Designing a minibinder against the mercuric resistance operon regulatory protein

The target was the mercuric resistance operon regulatory protein from Psychrobacter.

Target sequence: MVSAESIKPEPIRIGVLSEKTGATVETIRYYEKEGLLPEPFRSQSNYRLYNDSHVERLNFILRCRTLDMTLEEVRTLLGYWDAPNKECSEVNNLLDKHILAVEQQIAQLNQLRQHLTELRQKCTTESRAESCGILNTLADN

Starting binder: GGRRRRIRAEMRRIVRIAQRLFGRNRDVAEMLASFARRAEVPSDDVEDDFEILVAIVRRQAAERRARLAQ

Predicted starting complex, target first:
């Protein structure tokens, strides 16, 4: 059972890693400095060389950042990435926190939607601005 | 020695300016804060840290110029 492991992509330079993930070169180097991304190998010419594990890990970091996780929260999740046998209670608490934050944003957006709907219902079609129900409501209230 | 101390002082100055200009962007603010902390202690990596910091600031400035030109 060795055939799949014998076909591995060659290591890539930082510019290709940047293209594959969408992260800028300086963001990648920043994550290295912060210890979130492991130090790459160096070529004979001293270029940084990255493998598929770096690509996967960087994509994971970027997805977490898209969910508004802080770098310290990402660091916590990477600890479980590196040791998958650990209990997940801390991960569950982190997810609960973010679920609550999303629910609060949904509630705020629903309130805005209702407010705009009420304003739209007050405006008559083809009215002049001075007689527009929306403008009069905003000016009086 | 003294050169690296001067580089750290310049890093701190750049971070202060960049935070005022670009600090509303969460990712940029976090990166700038990291380099501010790095600039507080001696390190053999200070020249590399400076290079990265400058690259961050240059990209932010270029992106702002592009937005203003539209």
């Amino acid at each position: 059972m060795v055939s799949a492991e014998s076909i591995k992509p060659e290591p890539i330079r930082i510019g290709v890693l940047s293209e594959k993930t969408g992260a800028t070169v300086e963001t990648i180097r920043y994550y290295e400095k912060e210890g979130l991304l492991p130090e790459p190998f160096r070529s004979q010419s001293n270029y940084r060389l990255y493998n598929d594990s770096h690509v996967e890990r960087l994509n994971f970091i970027l997805r977490c950042r898209t969910l508004d996780m802080t770098l310290e929260e990402v660091r916590t999740l990477l600890g479980y990435w590196d040791a998958p046998n650990k209990e997940c209670s801390e991960v569950n608490n982190l997810l609960d926190k973010h679920i609550l934050a999303v629910e609060q944003q949904i509630a705020q957006l629903n309130q805005l939607r209702q407010h705009l709907t009420e304003l739209r219902q007050k405006c008559t079609t083809e009215s002049r601005a001075e007689s527009c129900g929306i403008l009069n409501t905003l000016a009086d209230n | 020695g003294g050169r690296r101390r001067r580089i750290r002082a310049e890093m701190r100055r750049i971070v202060r300016i960049a935070q005022r200009l670009f600090g509303r962007n969460r990712d940029v603010a976090e990166m700038l804060a990291s380099f501010a902390r790095r600039a507080e202690v001696p390190s053999d990596d200070v020249e590399d840290d400076f290079e990265i910091l400058v690259a961050i600031v240059r990209r932010q400035a270029a992106e702002r110029r592009a937005r203003l030109a539209q």

All structures and outcomes described here were computed, and no affinity was measured.

1. The first mutant was Ser34→Phe + Ile52→Leu. Ser34, on the binder's second helix, lay against target Tyr30 and hydrogen-bonded to target Glu34, while Ile52, on the third helix, touched target Arg29 and Lys33. The mutant was predicted to bind more tightly and became the incumbent. Phe34 covered target Tyr30, Lys33 and Glu34, and Leu52 added target Glu26 to the old contacts, although binder Arg38 lost its hold on target Lys33 and Glu34. Broader packing probably outweighed that loss, but the two edits were not separated here.

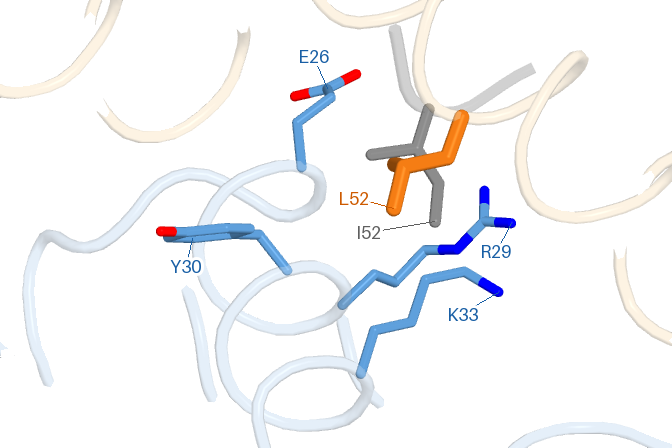
Ile52→Leu beside target Glu26, Arg29, Tyr30 and Lys33, with the old side chain gray, the new one orange and target residues blue. Throughout, dashed lines are the polar contacts of just the one model drawn; a bond that most other predictions lack is treated as absent in the text.

2. Asp49→Glu lengthened a third-helix acid that formed a salt bridge with target Lys33. The result was a far poorer predicted binder, with no reliable placement on the target. Since the charge was unchanged, the reach or geometry of the carboxylate may have mattered.

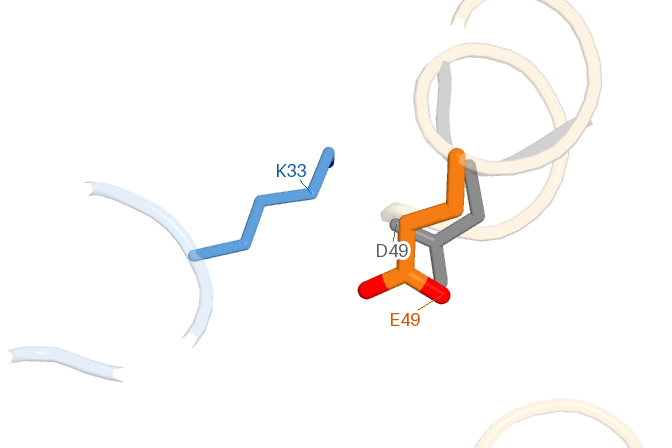
Asp49→Glu near target Lys33, overlaid on the incumbent's pose.

3. Leu21→Arg changed a first-helix residue with no steady target contact. The edit was predicted to be beneficial and was carried forward. Arg21 did not engage the target either, so the contacts did not explain the gain.

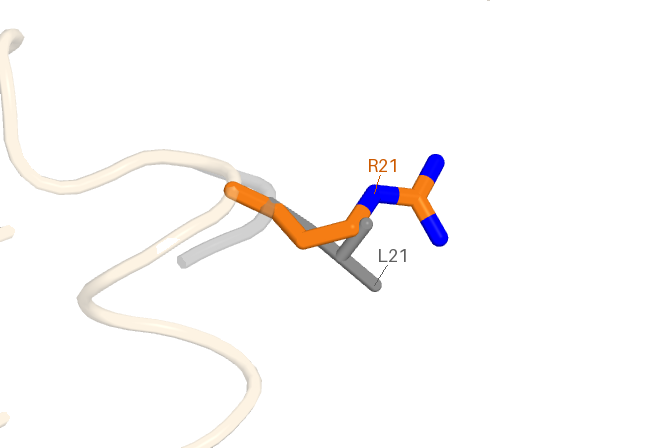
Leu21→Arg, with no target residue close enough to draw.

4. Phe50→Leu + Leu52→Ile altered the third helix, where Phe50 had no steady partner on the target and Leu52 rested on target Glu26, Arg29 and Lys33. Predicted binding was about the same, and the incumbent stayed. Leu50 made no contact, and Ile52 kept the same partners. Binder Asp45 gained a salt bridge to target Lys33, perhaps offsetting the lost packing of binder Arg26 on target Asp68 and binder Phe35 on target Lys33.

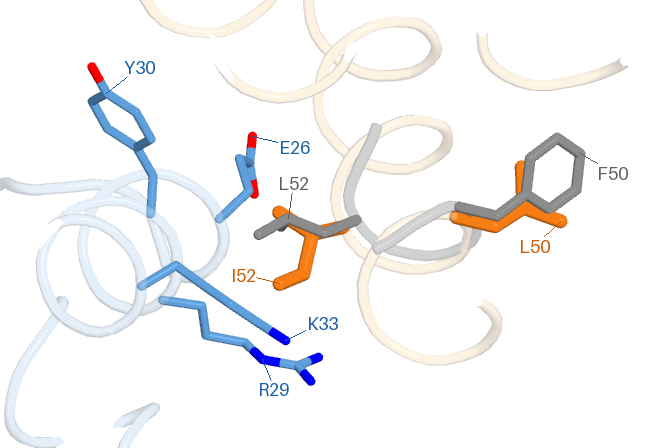
Phe50→Leu + Leu52→Ile with target Glu26, Arg29, Tyr30 and Lys33.

5. Leu52→Ile alone restored the starting residue against target Glu26, Arg29 and Lys33. It was predicted to be neutral and was not kept. Ile52 held those contacts, while target Lys33 again traded binder Phe35 for Asp45. Either isomer apparently fitted, which pointed indirectly to Phe34 as the source of the first mutant's gain.

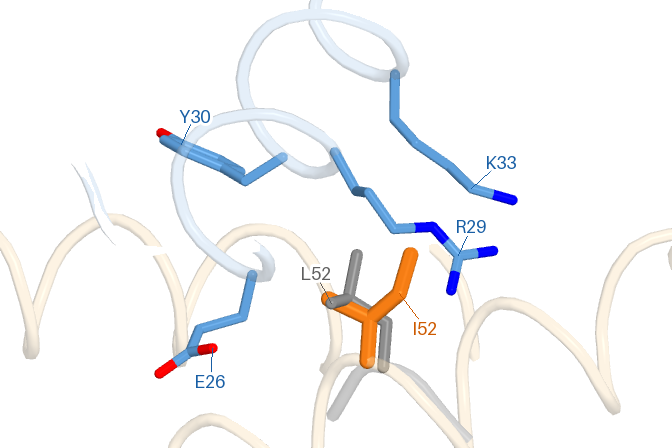
Leu52→Ile beside target Glu26, Arg29, Tyr30 and Lys33.

6. Phe50→Leu alone removed a ring that made no lasting contact with the target. Expected binding was essentially unchanged, so the incumbent stood. Leu50 also stayed out of the interface, and the position seemed to accept either hydrophobic residue.

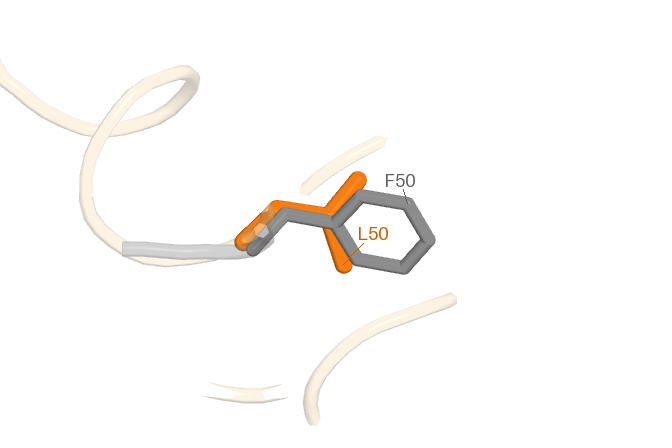
Phe50→Leu, with no target residue near enough to show.

7. In Asp27→Glu + Met31→Lys + Leu52→Lys, the second helix gave up Asp27, paired with target Arg65, and Met31, which lay on target Tyr30. Leu52 had touched target Glu26, Arg29 and Lys33. This mutant was expected to be a much weaker binder and yielded no dependable pose. Lysines in place of hydrophobic packing, close to target Arg29 and Lys33, were a plausible cause, though no edit was isolated.

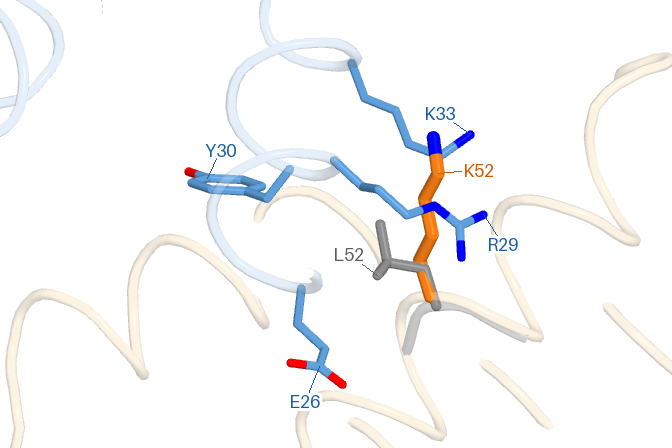
Leu52→Lys overlaid on the incumbent's pose, with target Glu26, Arg29, Tyr30 and Lys33.

8. Ala18→Gly + Asp27→His changed a first-helix alanine outside the interface and the acid bridging to target Arg65. The mutant was predicted to bind more weakly and was dropped. Gly18 made no contact, His27 hydrogen-bonded to target Arg65, and binder Arg26 no longer rested on target Asp68. Exchanging a charge pair for a hydrogen bond may have been costly in this background, and glycine may have loosened its helix.

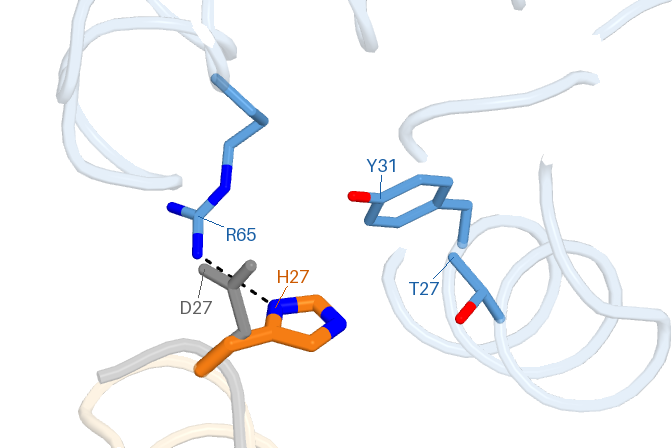
Asp27→His with target Thr27, Tyr31 and Arg65.

9. Next came Arg26→Ser + Glu30→Asp + Leu52→Ala. On the second helix, Arg26 hydrogen-bonded to the backbone of target Arg65, Asp68 and Met69, and Glu30 paired with target Arg65. Leu52 lay on target Glu26, Arg29 and Lys33. The combination was predicted to be strongly deleterious, and the binder could not be placed with confidence. All three side chains were shortened, so lost reach and lost packing could both have contributed.

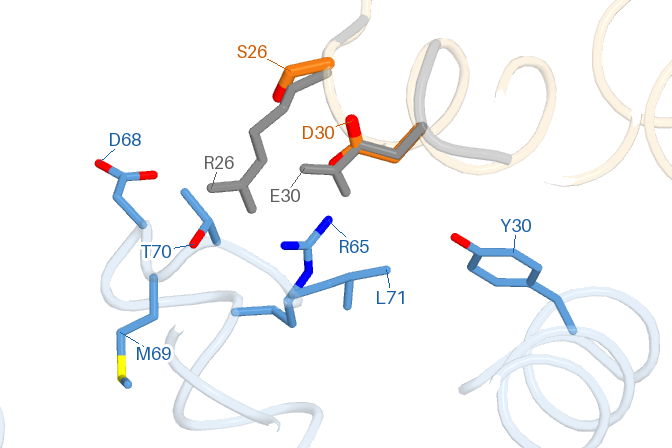
Arg26→Ser + Glu30→Asp overlaid on the incumbent's pose, with target Tyr30, Arg65, Asp68, Met69, Thr70 and Leu71.

10. Asp27→Glu + Ile56→Val lengthened the acid paired with target Arg65 and trimmed a third-helix residue touching target Glu26. The mutant was a comparable predicted binder and was not adopted. Glu27 hydrogen-bonded to target Tyr31 instead, and Val56 still reached target Glu26. Binder Met31 picked up target Thr27 and binder Arg37 bridged to target Glu34, while binder Phe35 left target Lys33. These gains and losses presumably balanced.

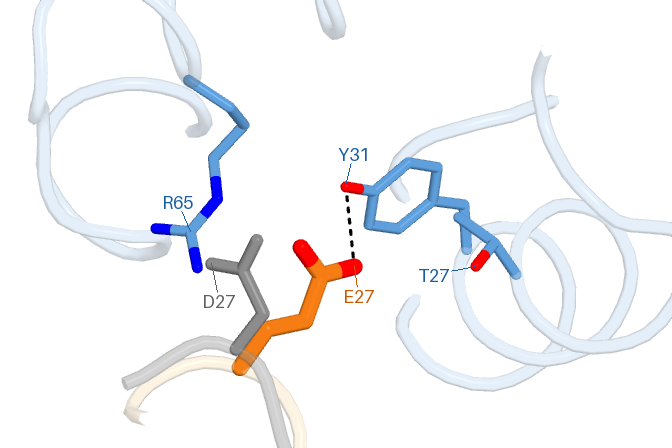
Asp27→Glu with target Thr27, Tyr31 and Arg65.

11. Ala18→Gly alone removed a first-helix methyl group with no steady target contact. The edit was predicted to be neutral, and alanine was retained. Gly18 likewise had no partner. The eighth mutant's loss therefore seemed to come from His27, alone or together with the glycine.

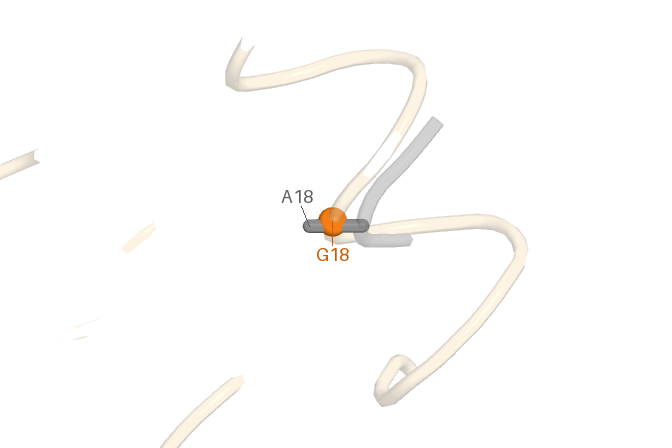
Ala18→Gly, with no target residue within drawing distance.

12. Asp27→His + Glu30→Asp + Phe50→Leu changed both acids that bridged to target Arg65, along with the noncontacting Phe50. This mutant was predicted to bind more tightly, and all three edits passed into the new incumbent. His27 hydrogen-bonded to target Thr27 and nestled against target Thr27, Tyr30 and Tyr31. Asp30 kept the bridge to target Arg65 and touched target Leu71, Leu50 made no contact, and binder Arg37 paired with target Glu34. Phe50→Leu had been neutral alone, and His27 had appeared in a poorer mutant that retained Glu30. The shorter acid may thus have let the histidine settle against the tyrosines, although Asp30 was never tested alone.

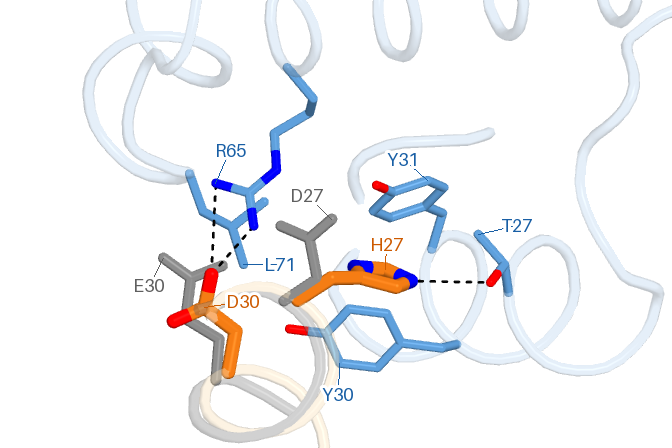
Asp27→His + Glu30→Asp with target Thr27, Tyr30, Tyr31, Arg65 and Leu71.

13. Phe34→Ser + Asp49→Gln + Arg59→Tyr spanned two helices. Phe34 covered target Tyr30, Lys33 and Glu34, Asp49 paired with target Lys33, and third-helix Arg59 touched target Thr24 and bridged to target Glu26. Predicted binding was far weaker, and no trustworthy pose emerged. Removing an aromatic contact and two charge pairs probably cost too much, but their shares could not be assigned.

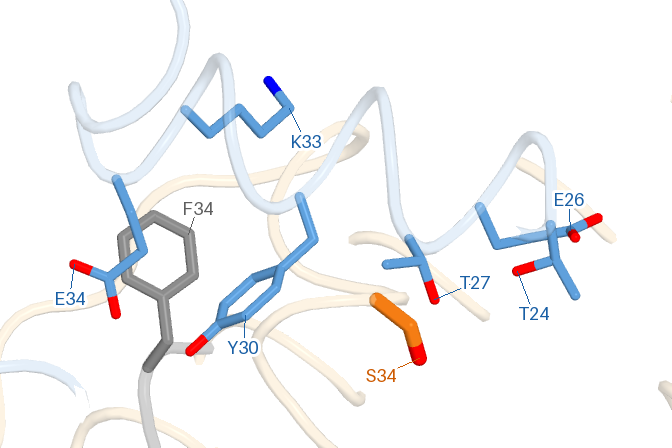
Phe34→Ser overlaid on the incumbent's pose, with target Thr24, Glu26, Thr27, Tyr30, Lys33 and Glu34.

14. Met31→Ser + Asp45→Phe replaced the methionine on target Tyr30 and a loop acid that, in this incumbent, bridged to target Lys33. The mutant was a much poorer predicted binder and lacked a reliable pose. Serine was probably too small to cover the tyrosine, and phenylalanine could not form a salt bridge. Either edit might have been responsible.

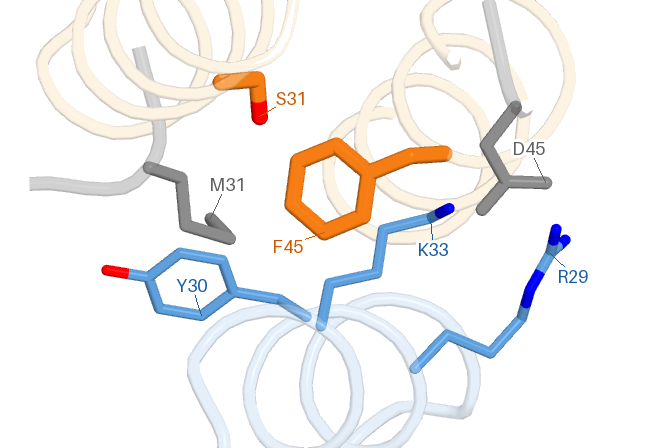
Met31→Ser + Asp45→Phe overlaid on the incumbent's pose, with target Arg29, Tyr30 and Lys33.

15. His27→Met + Asp30→Leu + Asp49→Trp made three polar positions hydrophobic. His27 had engaged target Thr27, Tyr30 and Tyr31, while Asp30 and Asp49 had paired with target Arg65 and Lys33, respectively. Together the edits were predicted to be severely deleterious, leaving the binding mode uncertain. Nonpolar bulk apparently could not substitute for the hydrogen bond and salt bridges, though the individual effects were unresolved.

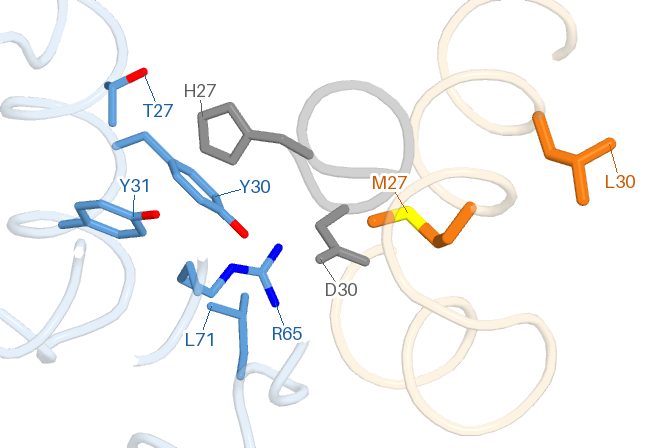
His27→Met + Asp30→Leu overlaid on the incumbent's pose, with target Thr27, Tyr30, Tyr31, Arg65 and Leu71.

16. Phe35→Leu changed a second-helix ring lying against target Lys33. The mutant was expected to be a far weaker binder and had no convincing placement. That contact had vanished in earlier neutral mutants, so its loss hardly explained the result. The ring may also have supported the binder's own helix packing.

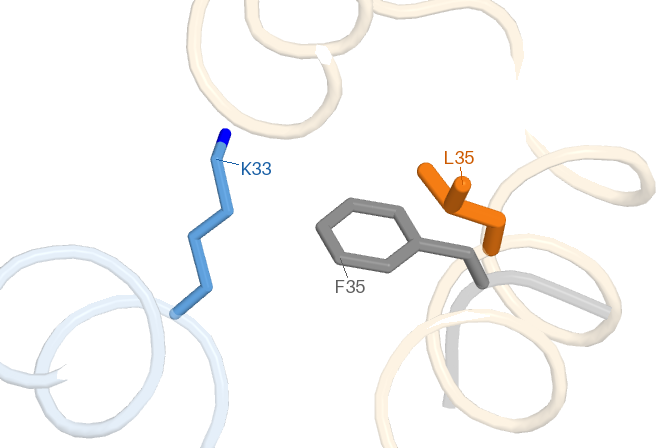
Phe35→Leu near target Lys33, overlaid on the incumbent's pose.

17. Asp30→Phe replaced the acid that paired with target Arg65 and touched target Leu71. The mutant was predicted to bind much more weakly, and its position on the target was unresolved. The site probably needed a negative charge, lacked room for a ring, or both.

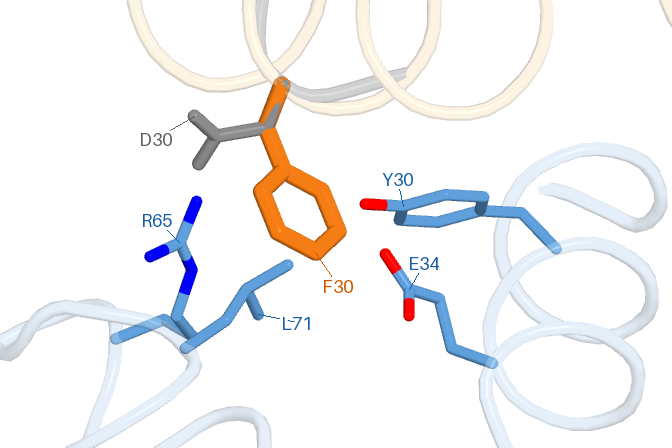
Asp30→Phe overlaid on the incumbent's pose, with target Tyr30, Glu34, Arg65 and Leu71.

18. Asp45→Glu + Val54→Ile + Arg64→Leu altered the loop acid paired with target Lys33 and two third-helix residues without steady target contacts. The result was a far poorer predicted binder, and the incumbent remained. The pose shifted, and Glu45 had no steady partner. Ile54 met target Ile106, Leu109 and Asn110, and Leu64 met target Phe60, Arg63, Cys64, Leu67 and Leu95. Binder Arg26 and Arg59 lost their packing on target Asp68 and Glu26, respectively. The added hydrophobic surface may have drawn the binder into a less favorable arrangement.

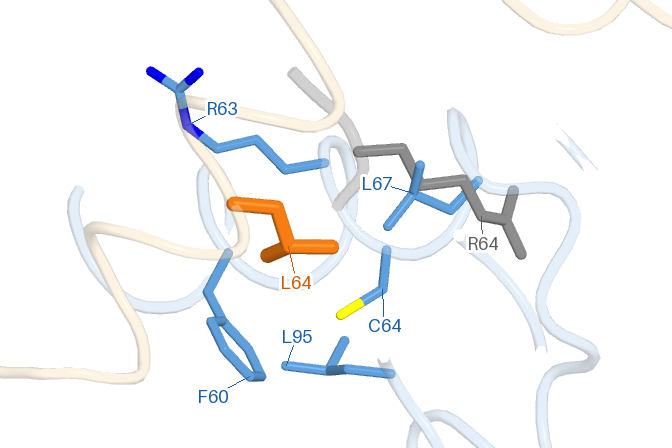
Arg64→Leu with target Phe60, Arg63, Cys64, Leu67 and Leu95, the incumbent overlaid on the new pose.

The best design was the twelfth mutant, which carried Leu21→Arg + Asp27→His + Glu30→Asp + Ser34→Phe + Phe50→Leu + Ile52→Leu relative to the start. It was a far better predicted binder than the starting design, with a confidently modelled interface.

Final binder: GGRRRRIRAEMRRIVRIAQRRFGRNRHVADMLAFFARRAEVPSDDVEDDLELLVAIVRRQAAERRARLAQ

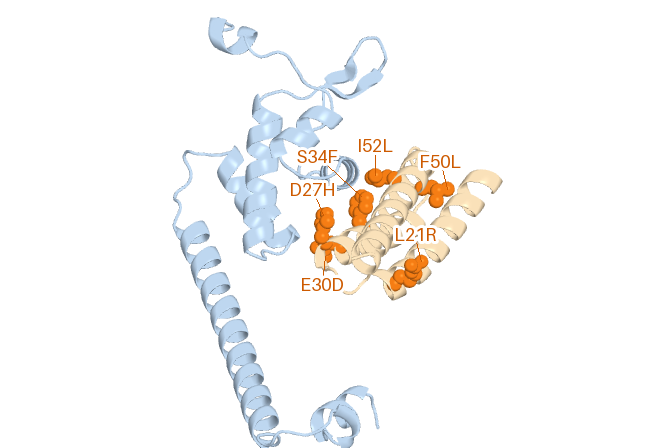
The final complex, with the target pale blue, the binder pale orange and side chains that differ from the start as orange spheres.

The predictions favored a central patch of packing flanked by complementary charges. On the binder's second helix, this meant Met31 and aromatic Phe34 over target Tyr30, with Phe35 retained beside them. It also meant an acid at binder position 30 for target Arg65, and His27, when accompanied by Asp30, against target Thr27, Tyr30 and Tyr31. Binder position 52 accepted leucine or isoleucine. Binder Asp45, Asp48, Asp49 and Glu51 formed an acidic patch facing target Arg29 and Lys33, while binder Arg26, Arg37 and Arg59 paired with target Asp68, Glu34 and Glu26, respectively. Binder Arg21 was favored for reasons the contacts did not reveal.

The clearest changes to avoid in the binder were lengthening Asp49, replacing Phe35 with leucine and putting phenylalanine at position 30. With less certainty, because the edits came in groups, the predictions also disfavored lysine or small residues at positions 31 and 52, removal of interface charges, and extra hydrophobic surface at positions 54 and 64.